# A nanobody against a MaoC-like domain protein

A glutamate on a loop of the target, a MaoC-like domain-containing protein from the Patescibacteria group, lies where the starting nanobody's framework, CDR2 and CDR3 converge. All structures here are computed, and each effect rests on a model's assessment of the interface rather than on measurement.

Target sequence: MKFEDINVGYETEPVLCSFSEEDIKAFAKLSGDQSPLHLDDGFARTKGYKGRLAHGLLVASKFSYLVGMVIPGKDSLYLSQNLNFHRPILAGEKFKVKGTVVSKSESTKIVEIKMEIFDSEGRVAVEGRALVKII

Starting nanobody: QVQLQESGGGLVQPGGSLRLSCAASGRIFSSYAMSWFRQAPGKEREFVATAFWSKKLTFYADSVQGRFTVSRDNAKNTVYLQMNSLKPEDTAVYYCAIRDAYGSPDEYKYWGQGTQVTVSS

Here is the predicted structure of the unmutated complex.
Amino acid sequence: MKFEDINVGYETEPVLCSFSEEDIKAFAKLSGDQSPLHLDDGFARTKGYKGRLAHGLLVASKFSYLVGMVIPGKDSLYLSQNLNFHRPILAGEKFKVKGTVVSKSESTKIVEIKMEIFDSEGRVAVEGRALVKII
Amino acid sequence: QVQLQESGGGLVQPGGSLRLSCAASGRIFSSYAMSWFRQAPGKEREFVATAFWSKKLTFYADSVQGRFTVSRDNAKNTVYLQMNSLKPEDTAVYYCAIRDAYGSPDEYKYWGQGTQVTVSS
Repeated sequence: MKFEDINVGYETEPVLCSFSEEDIKAFAKLSGDQSPLHLDDGFARTKGYKGRLAHGLLVASKFSYLVGMVIPGKDSLYLSQNLNFHRPILAGEKFKVKGTVVSKSESTKIVEIKMEIFDSEGRVAVEGRALVKII
Repeated sequence: QVQLQESGGGLVQPGGSLRLSCAASGRIFSSYAMSWFRQAPGKEREFVATAFWSKKLTFYADSVQGRFTVSRDNAKNTVYLQMNSLKPEDTAVYYCAIRDAYGSPDEYKYWGQGTQVTVSS
């Protein structure tokens, strides 16, 4: 999207997502985070969860999808992202990701995007804000 | 403070339909979501569906996906649960509850008293 076409208050369509056990294993290998909380259902159950958890940063990686593919898309530089983790996402659990434009700066061409991930029941699992420059 | 009142329960034949209502009174914040839960005798209460108050965002348990639809009428402060293709396993007391989507994970702030749905031939 061009900077001029981005309006404050714009909301992306929610995107339905999930991560398989295979996806989580791949991220564990790539990131080096081999915690049994993410790789062993039995261990996760001893901690009170229904099964293994996706890594918080793997779940948050869907914010990169929003920036690179949806808003603003290919002509952007991802400048910053803060993250707050409220609830875990289980392997195979369906979740939804969406973004909302909260401000834009004419002088810098920077857009601030509120980003939210909702778990399968609609609880906020991850949220944060991105600053993205349109080039 | 919010108060919730469910209505629309009853006895229905398998394959039939019912529409539940949950009327809310009090102050409703834009971050609130209304969730439907159900509890059959001797079973744990289970999630059914969620509708957000100010967003076009809905969620469904796998067991009801495609059969149940949640909707809202903000002018009446009411959320609806349209239940189609009802099965005997849908028999339960249905409760509505409201929470802040950003609130504590362990707290549903307000609950209705429940309405009985019985699916029986």

Numbering runs sequentially along each chain. That glutamate is target E121, and every mutation is in the binder.

## Around the target's E121 loop

The first step is K to D at position 109, where the CDR3 lysine has no steady target contact. The variant shows a predicted gain in affinity and becomes the current lead. D109 forms a salt bridge with target R123, and binder R99 trades its backbone hydrogen bond to E121 for a salt bridge. Less positive charge near R123 probably helps.

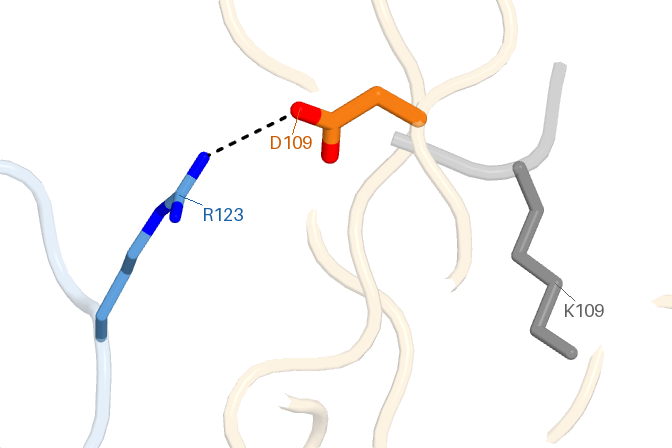
K to D at position 109 beside target R123, with the old side chain gray, the new one orange and target residues blue. Throughout, dashed lines are the polar contacts of just the one model drawn; the text goes by what most predictions agree on, which may be fewer bonds.

Next come F to R at position 59, G to W at 103 and P to D at 105. F59 packs against target K96, F118, E121 and G122, while G103's backbone hydrogen-bonds to target R87, which P105 grazes. This is likely a far poorer binder than the current lead. No reliable pose emerges. Losing the broad aromatic contact may matter, but no mutation is isolated.

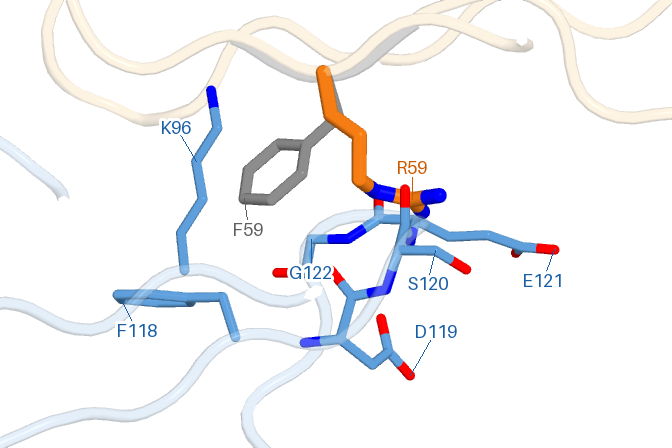
F to R at position 59, laid onto the earlier pose, near target K96, F118 and E121.

T to L at position 50 accompanies D to V at 109. T50 hydrogen-bonds to the backbone of target E121, and D109 pairs with R123. In the prediction, binding suffers badly. The model cannot place the binder confidently, perhaps because neither hydrophobic replacement can make those polar contacts.

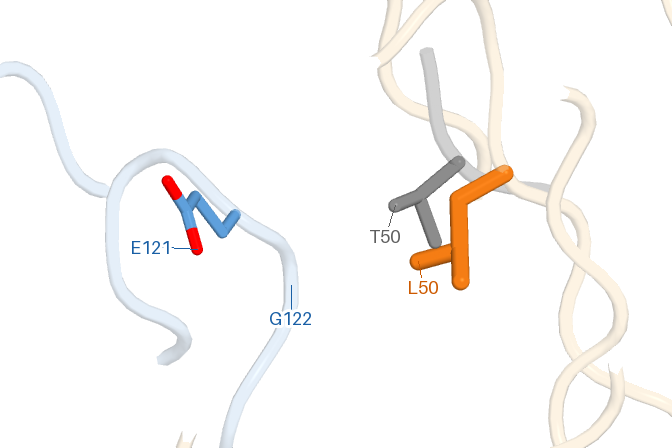
T to L at position 50 beside target E121 and G122.

S to P at position 104 replaces a serine that only brushes target R87. I'd call it a loser for predicted binding. Proline brushes R87 too, but the salt bridge from binder R99 to E121 disappears, suggesting that a stiffer backbone shifts CDR3.

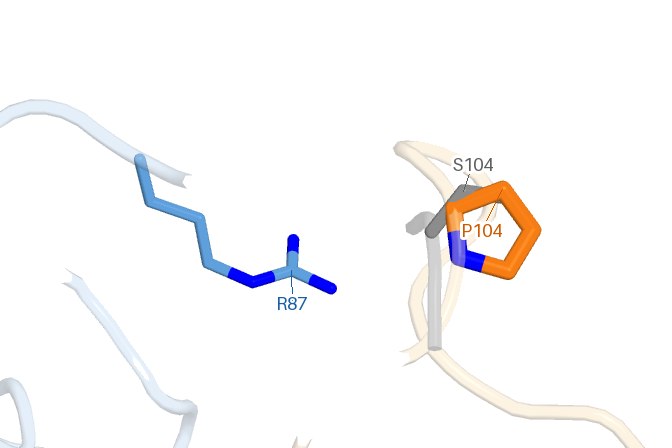
S to P at position 104 near target R87.

## CDR2 and the target's F118 strand

F to L at position 52 comes with E to D at 107. F52 rests on target F118 and G122, while E107 has no steady contact. The pair gives a computed gain in affinity and is carried forward. L52 keeps the F118 contact, binder W53 joins it, and binder K56 packs and forms a salt bridge with target E13, although D109 loses R123. The smaller leucine may let CDR2 settle differently, but either mutation could contribute.

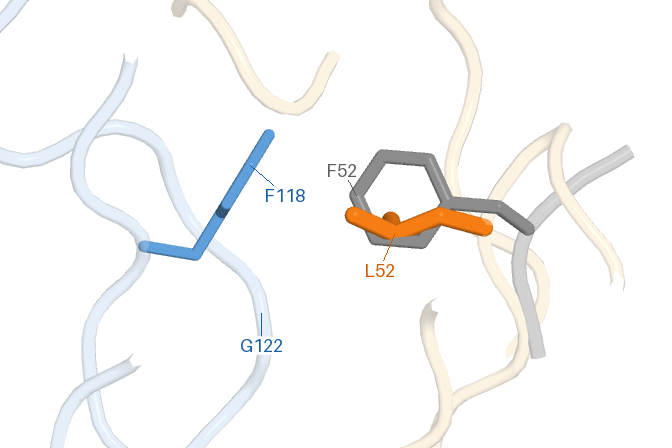
F to L at position 52 beside target F118 and G122.

T to S at position 50 and F to D at 59 alter the hydrogen-bond donor to target E121 and the ring covering K96, F118 and S120 to G122. The result is likely a much weaker binder, and it has no dependable pose. Serine retains a hydroxyl, so I suspect the aspartate, which removes packing and puts negative charge near E121.

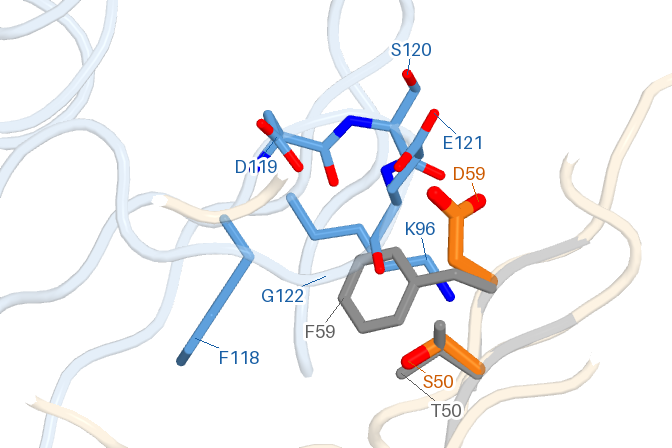
F to D at position 59 and T to S at 50, laid onto the earlier pose, near target K96, F118 and E121.

## CDR3 along target V124, and the neighboring CDR2 contacts

A to I at position 101 changes a residue that hydrogen-bonds to target V124, backbone to backbone. Modelled binding worsens. I101 keeps that bond and adds packing on V124, while binder W53 leaves F118. The extra bulk may be awkward among its present neighbors.

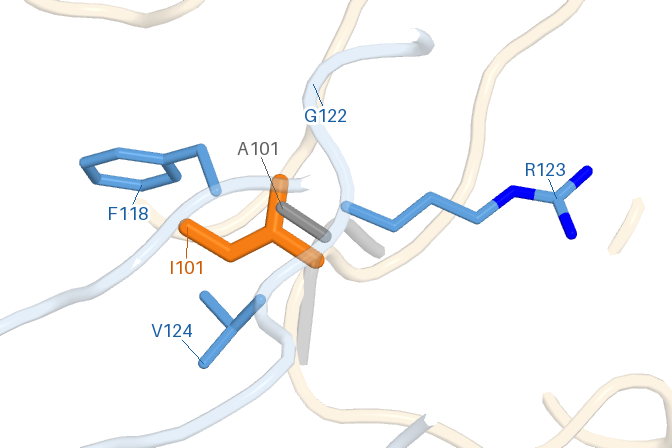
A to I at position 101 near target F118, R123 and V124.

K to Y at position 56 is paired with Y to M at 102. K56 lies against target E13 and P14, forming a salt bridge with E13; Y102 hydrogen-bonds to target E116 and packs on V124 and E127. I'd call this a heavy loser for expected binding. The pose is uncertain, plausibly because both the charge and the hydroxyl serving those glutamates are gone.

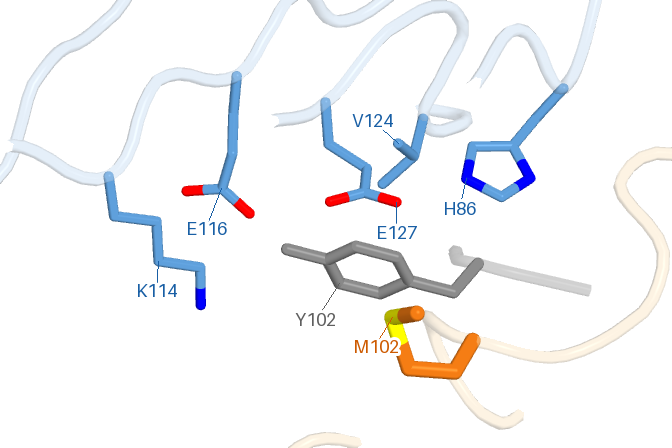
Y to M at position 102 near target E116, V124 and E127.

The next step combines T to V at position 50, R to S at 99 and G to I at 103. T50 bonds to target E121's backbone, R99 pairs with E121 and lies against the like-charged R123, and G103 currently lacks steady contact. Predicted affinity falls sharply, with no trustworthy pose. Valine lacks threonine's hydroxyl and isoleucine restricts a flexible glycine site, though the cause is unresolved.

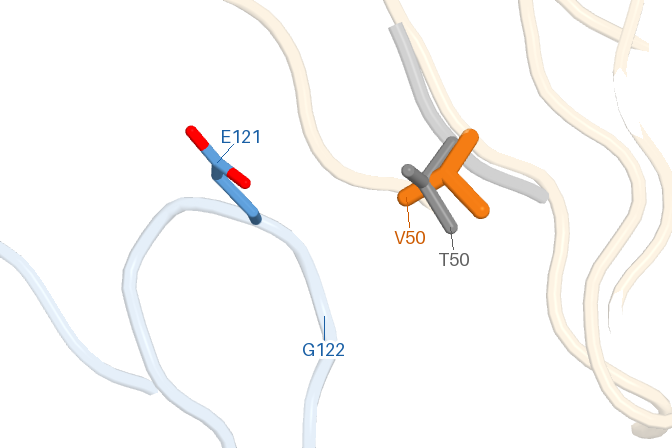
T to V at position 50 beside target E121 and G122.

A to D at position 101 revisits the backbone partner of target V124. This is likely a far poorer binder than the current lead. D101 loses that bond and only skims target R87 and G122 to V124. Binder R99 gains a bond to G122's backbone, but binder D62 loses its salt bridge with target K94. Despite the nearby arginines, a carboxylate seems ill-suited to this close approach.

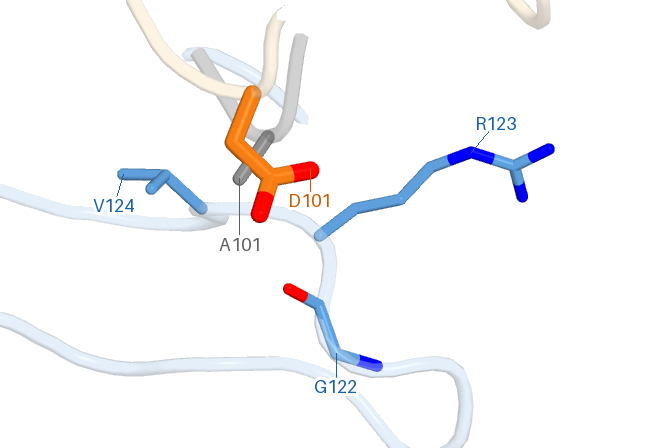
A to D at position 101 beside target G122, R123 and V124.

L to I at position 52, L to T at 57 and R to Y at 99 come together. L52 touches target F118, L57 spans P14, K98 and F118, and R99 meets E121 and R123. Computed binding is hurt severely. I52 holds F118, but T57 keeps only P14, and Y99 stays on R123 while swapping the salt bridge for a bond to E121's backbone. New hydrogen bonds to target E11, H86 and R87 do not compensate, possibly because CDR2's hydrophobic cover has shrunk.

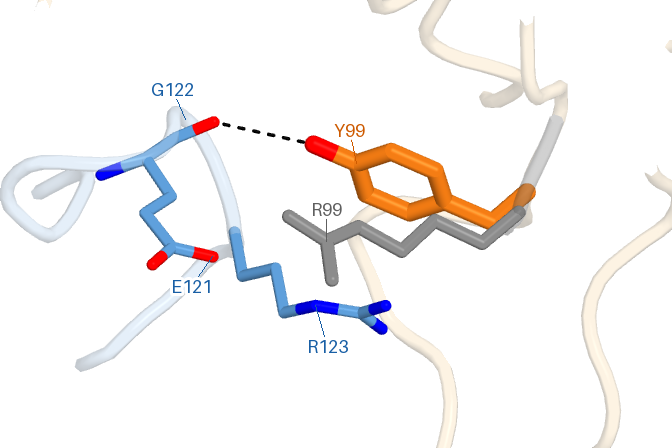
R to Y at position 99 near target E121, G122 and R123.

A to M at position 101 and Y to V at 102 change the backbone partner of target V124 and the ring reaching E116, V124 and E127. I'd call the pair a big loser for predicted binding. No convincing pose remains. Valine offers neither tyrosine's reach nor its hydroxyl, and methionine may add crowding.

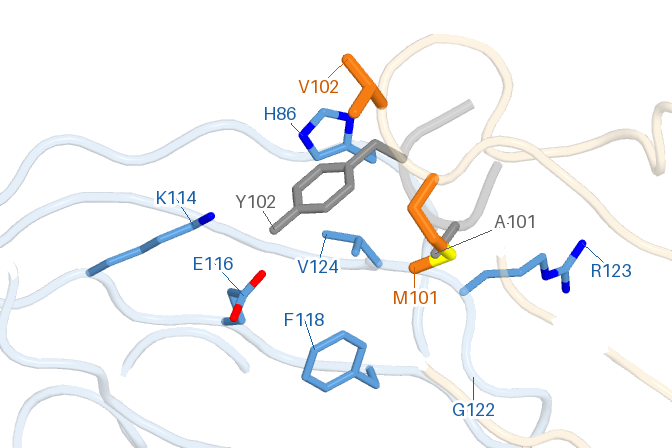
Y to V at position 102 and A to M at 101, laid onto the earlier pose, near target E116, R123 and V124.

## From target F118 across to R87

L to Y at position 52 and W to F at 53 replace residues that pack on target F118. The variant shows a modelled loss in affinity. Y52 keeps F118 and bonds to G122's backbone, and binder G103 regains target R87. However, F53 makes no steady contact and binder K56 leaves target E13 and P14, suggesting that CDR2 is displaced.

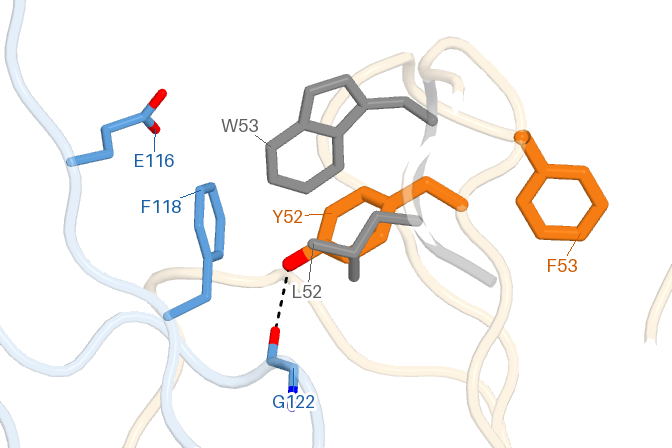
L to Y at position 52 and W to F at 53 near target F118 and G122.

R to I at position 99 joins A to I at 101 and P to S at 105. R99 contacts target E121 and R123, A101 bonds to V124, and P105 has no steady partner. This is likely a better binder, and it becomes the current lead. I99 and I101 pack on R123, and I101 both packs on and bonds to V124. The backbones of binder residues 101, 103 and 105 bond to target R87, and Y102's to H86. Binder T50 gains packing on E121, while W53, K56 and Y102 shed some of theirs. I101 fared worse alone, so context apparently matters: removing arginine's repulsion with R123 and proline's constraint may let CDR3 accommodate it.

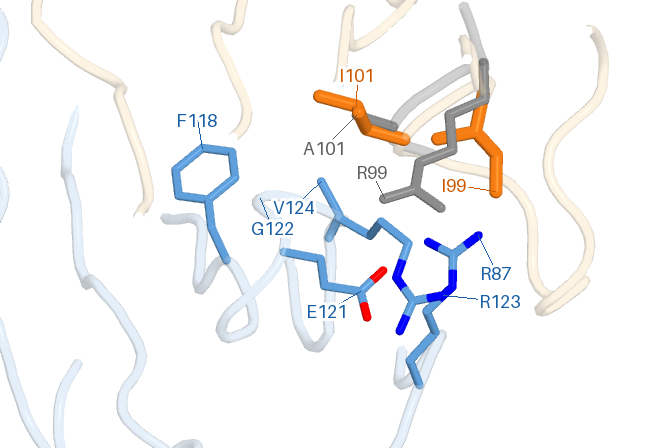
A to I at position 101 and R to I at 99 near target R87, R123 and V124.

K to S at position 56, I to L at 99 and S to P at 104 affect a salt bridge with target E13, packing on R123 and light contact with H86 and R87. Predicted binding declines. S56 touches only P14, L99 stays on R123, and P104 grazes R87. Binder T50 and I101 lose packing on E121 and R123 respectively, and Y102 loses H86. The missing charge and a stiffened CDR3 may both contribute.

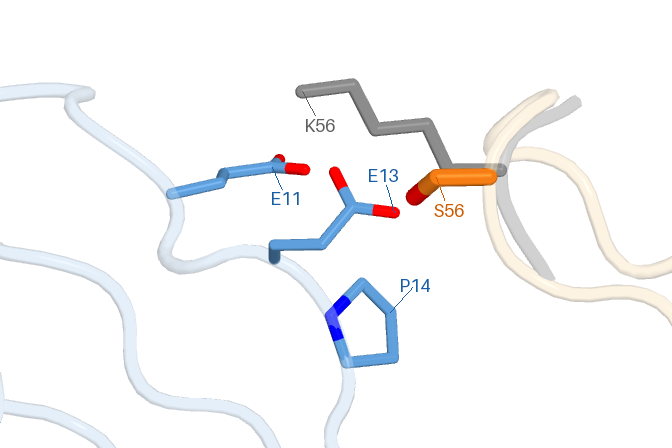
K to S at position 56 near target E11, E13 and P14.

## What this target wants

The best design carries L52, I99, I101, S105, D107 and D109. It is predicted to bind far better than the start, with a confidently modelled interface.

Final nanobody: QVQLQESGGGLVQPGGSLRLSCAASGRIFSSYAMSWFRQAPGKEREFVATALWSKKLTFYADSVQGRFTVSRDNAKNTVYLQMNSLKPEDTAVYYCAIIDIYGSSDDYDYWGQGTQVTVSS

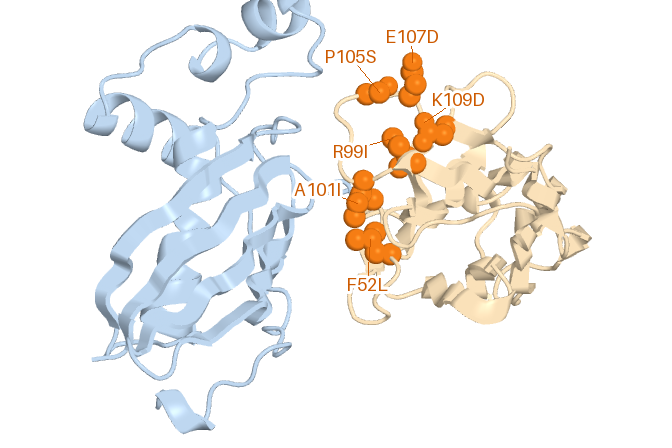
The final complex, with the target pale blue, the binder pale orange and side chains that differ from the start as orange spheres.

The predictions favor hydrophobic cover over target F118 from binder L52, L57 and F59, and a target E121 enclosed by binder F47, T50 and Y108. In CDR3, they favor isoleucines at 99 and 101 against target R123, introduced together with S105, plus Y102 reaching target E116 and a backbone free to bond with target H86, R87 and V124. Complementary charges complete the interface: binder K56 with target E13, binder D62 with target K94, and binder D106 with target R123.

They disfavor aspartate at 101, proline at 104 and isoleucine at 101 on its own. Every variant replacing binder T50, F59 or Y102 fares far worse, though always alongside other mutations, so keeping those residues is prudent rather than individually proven.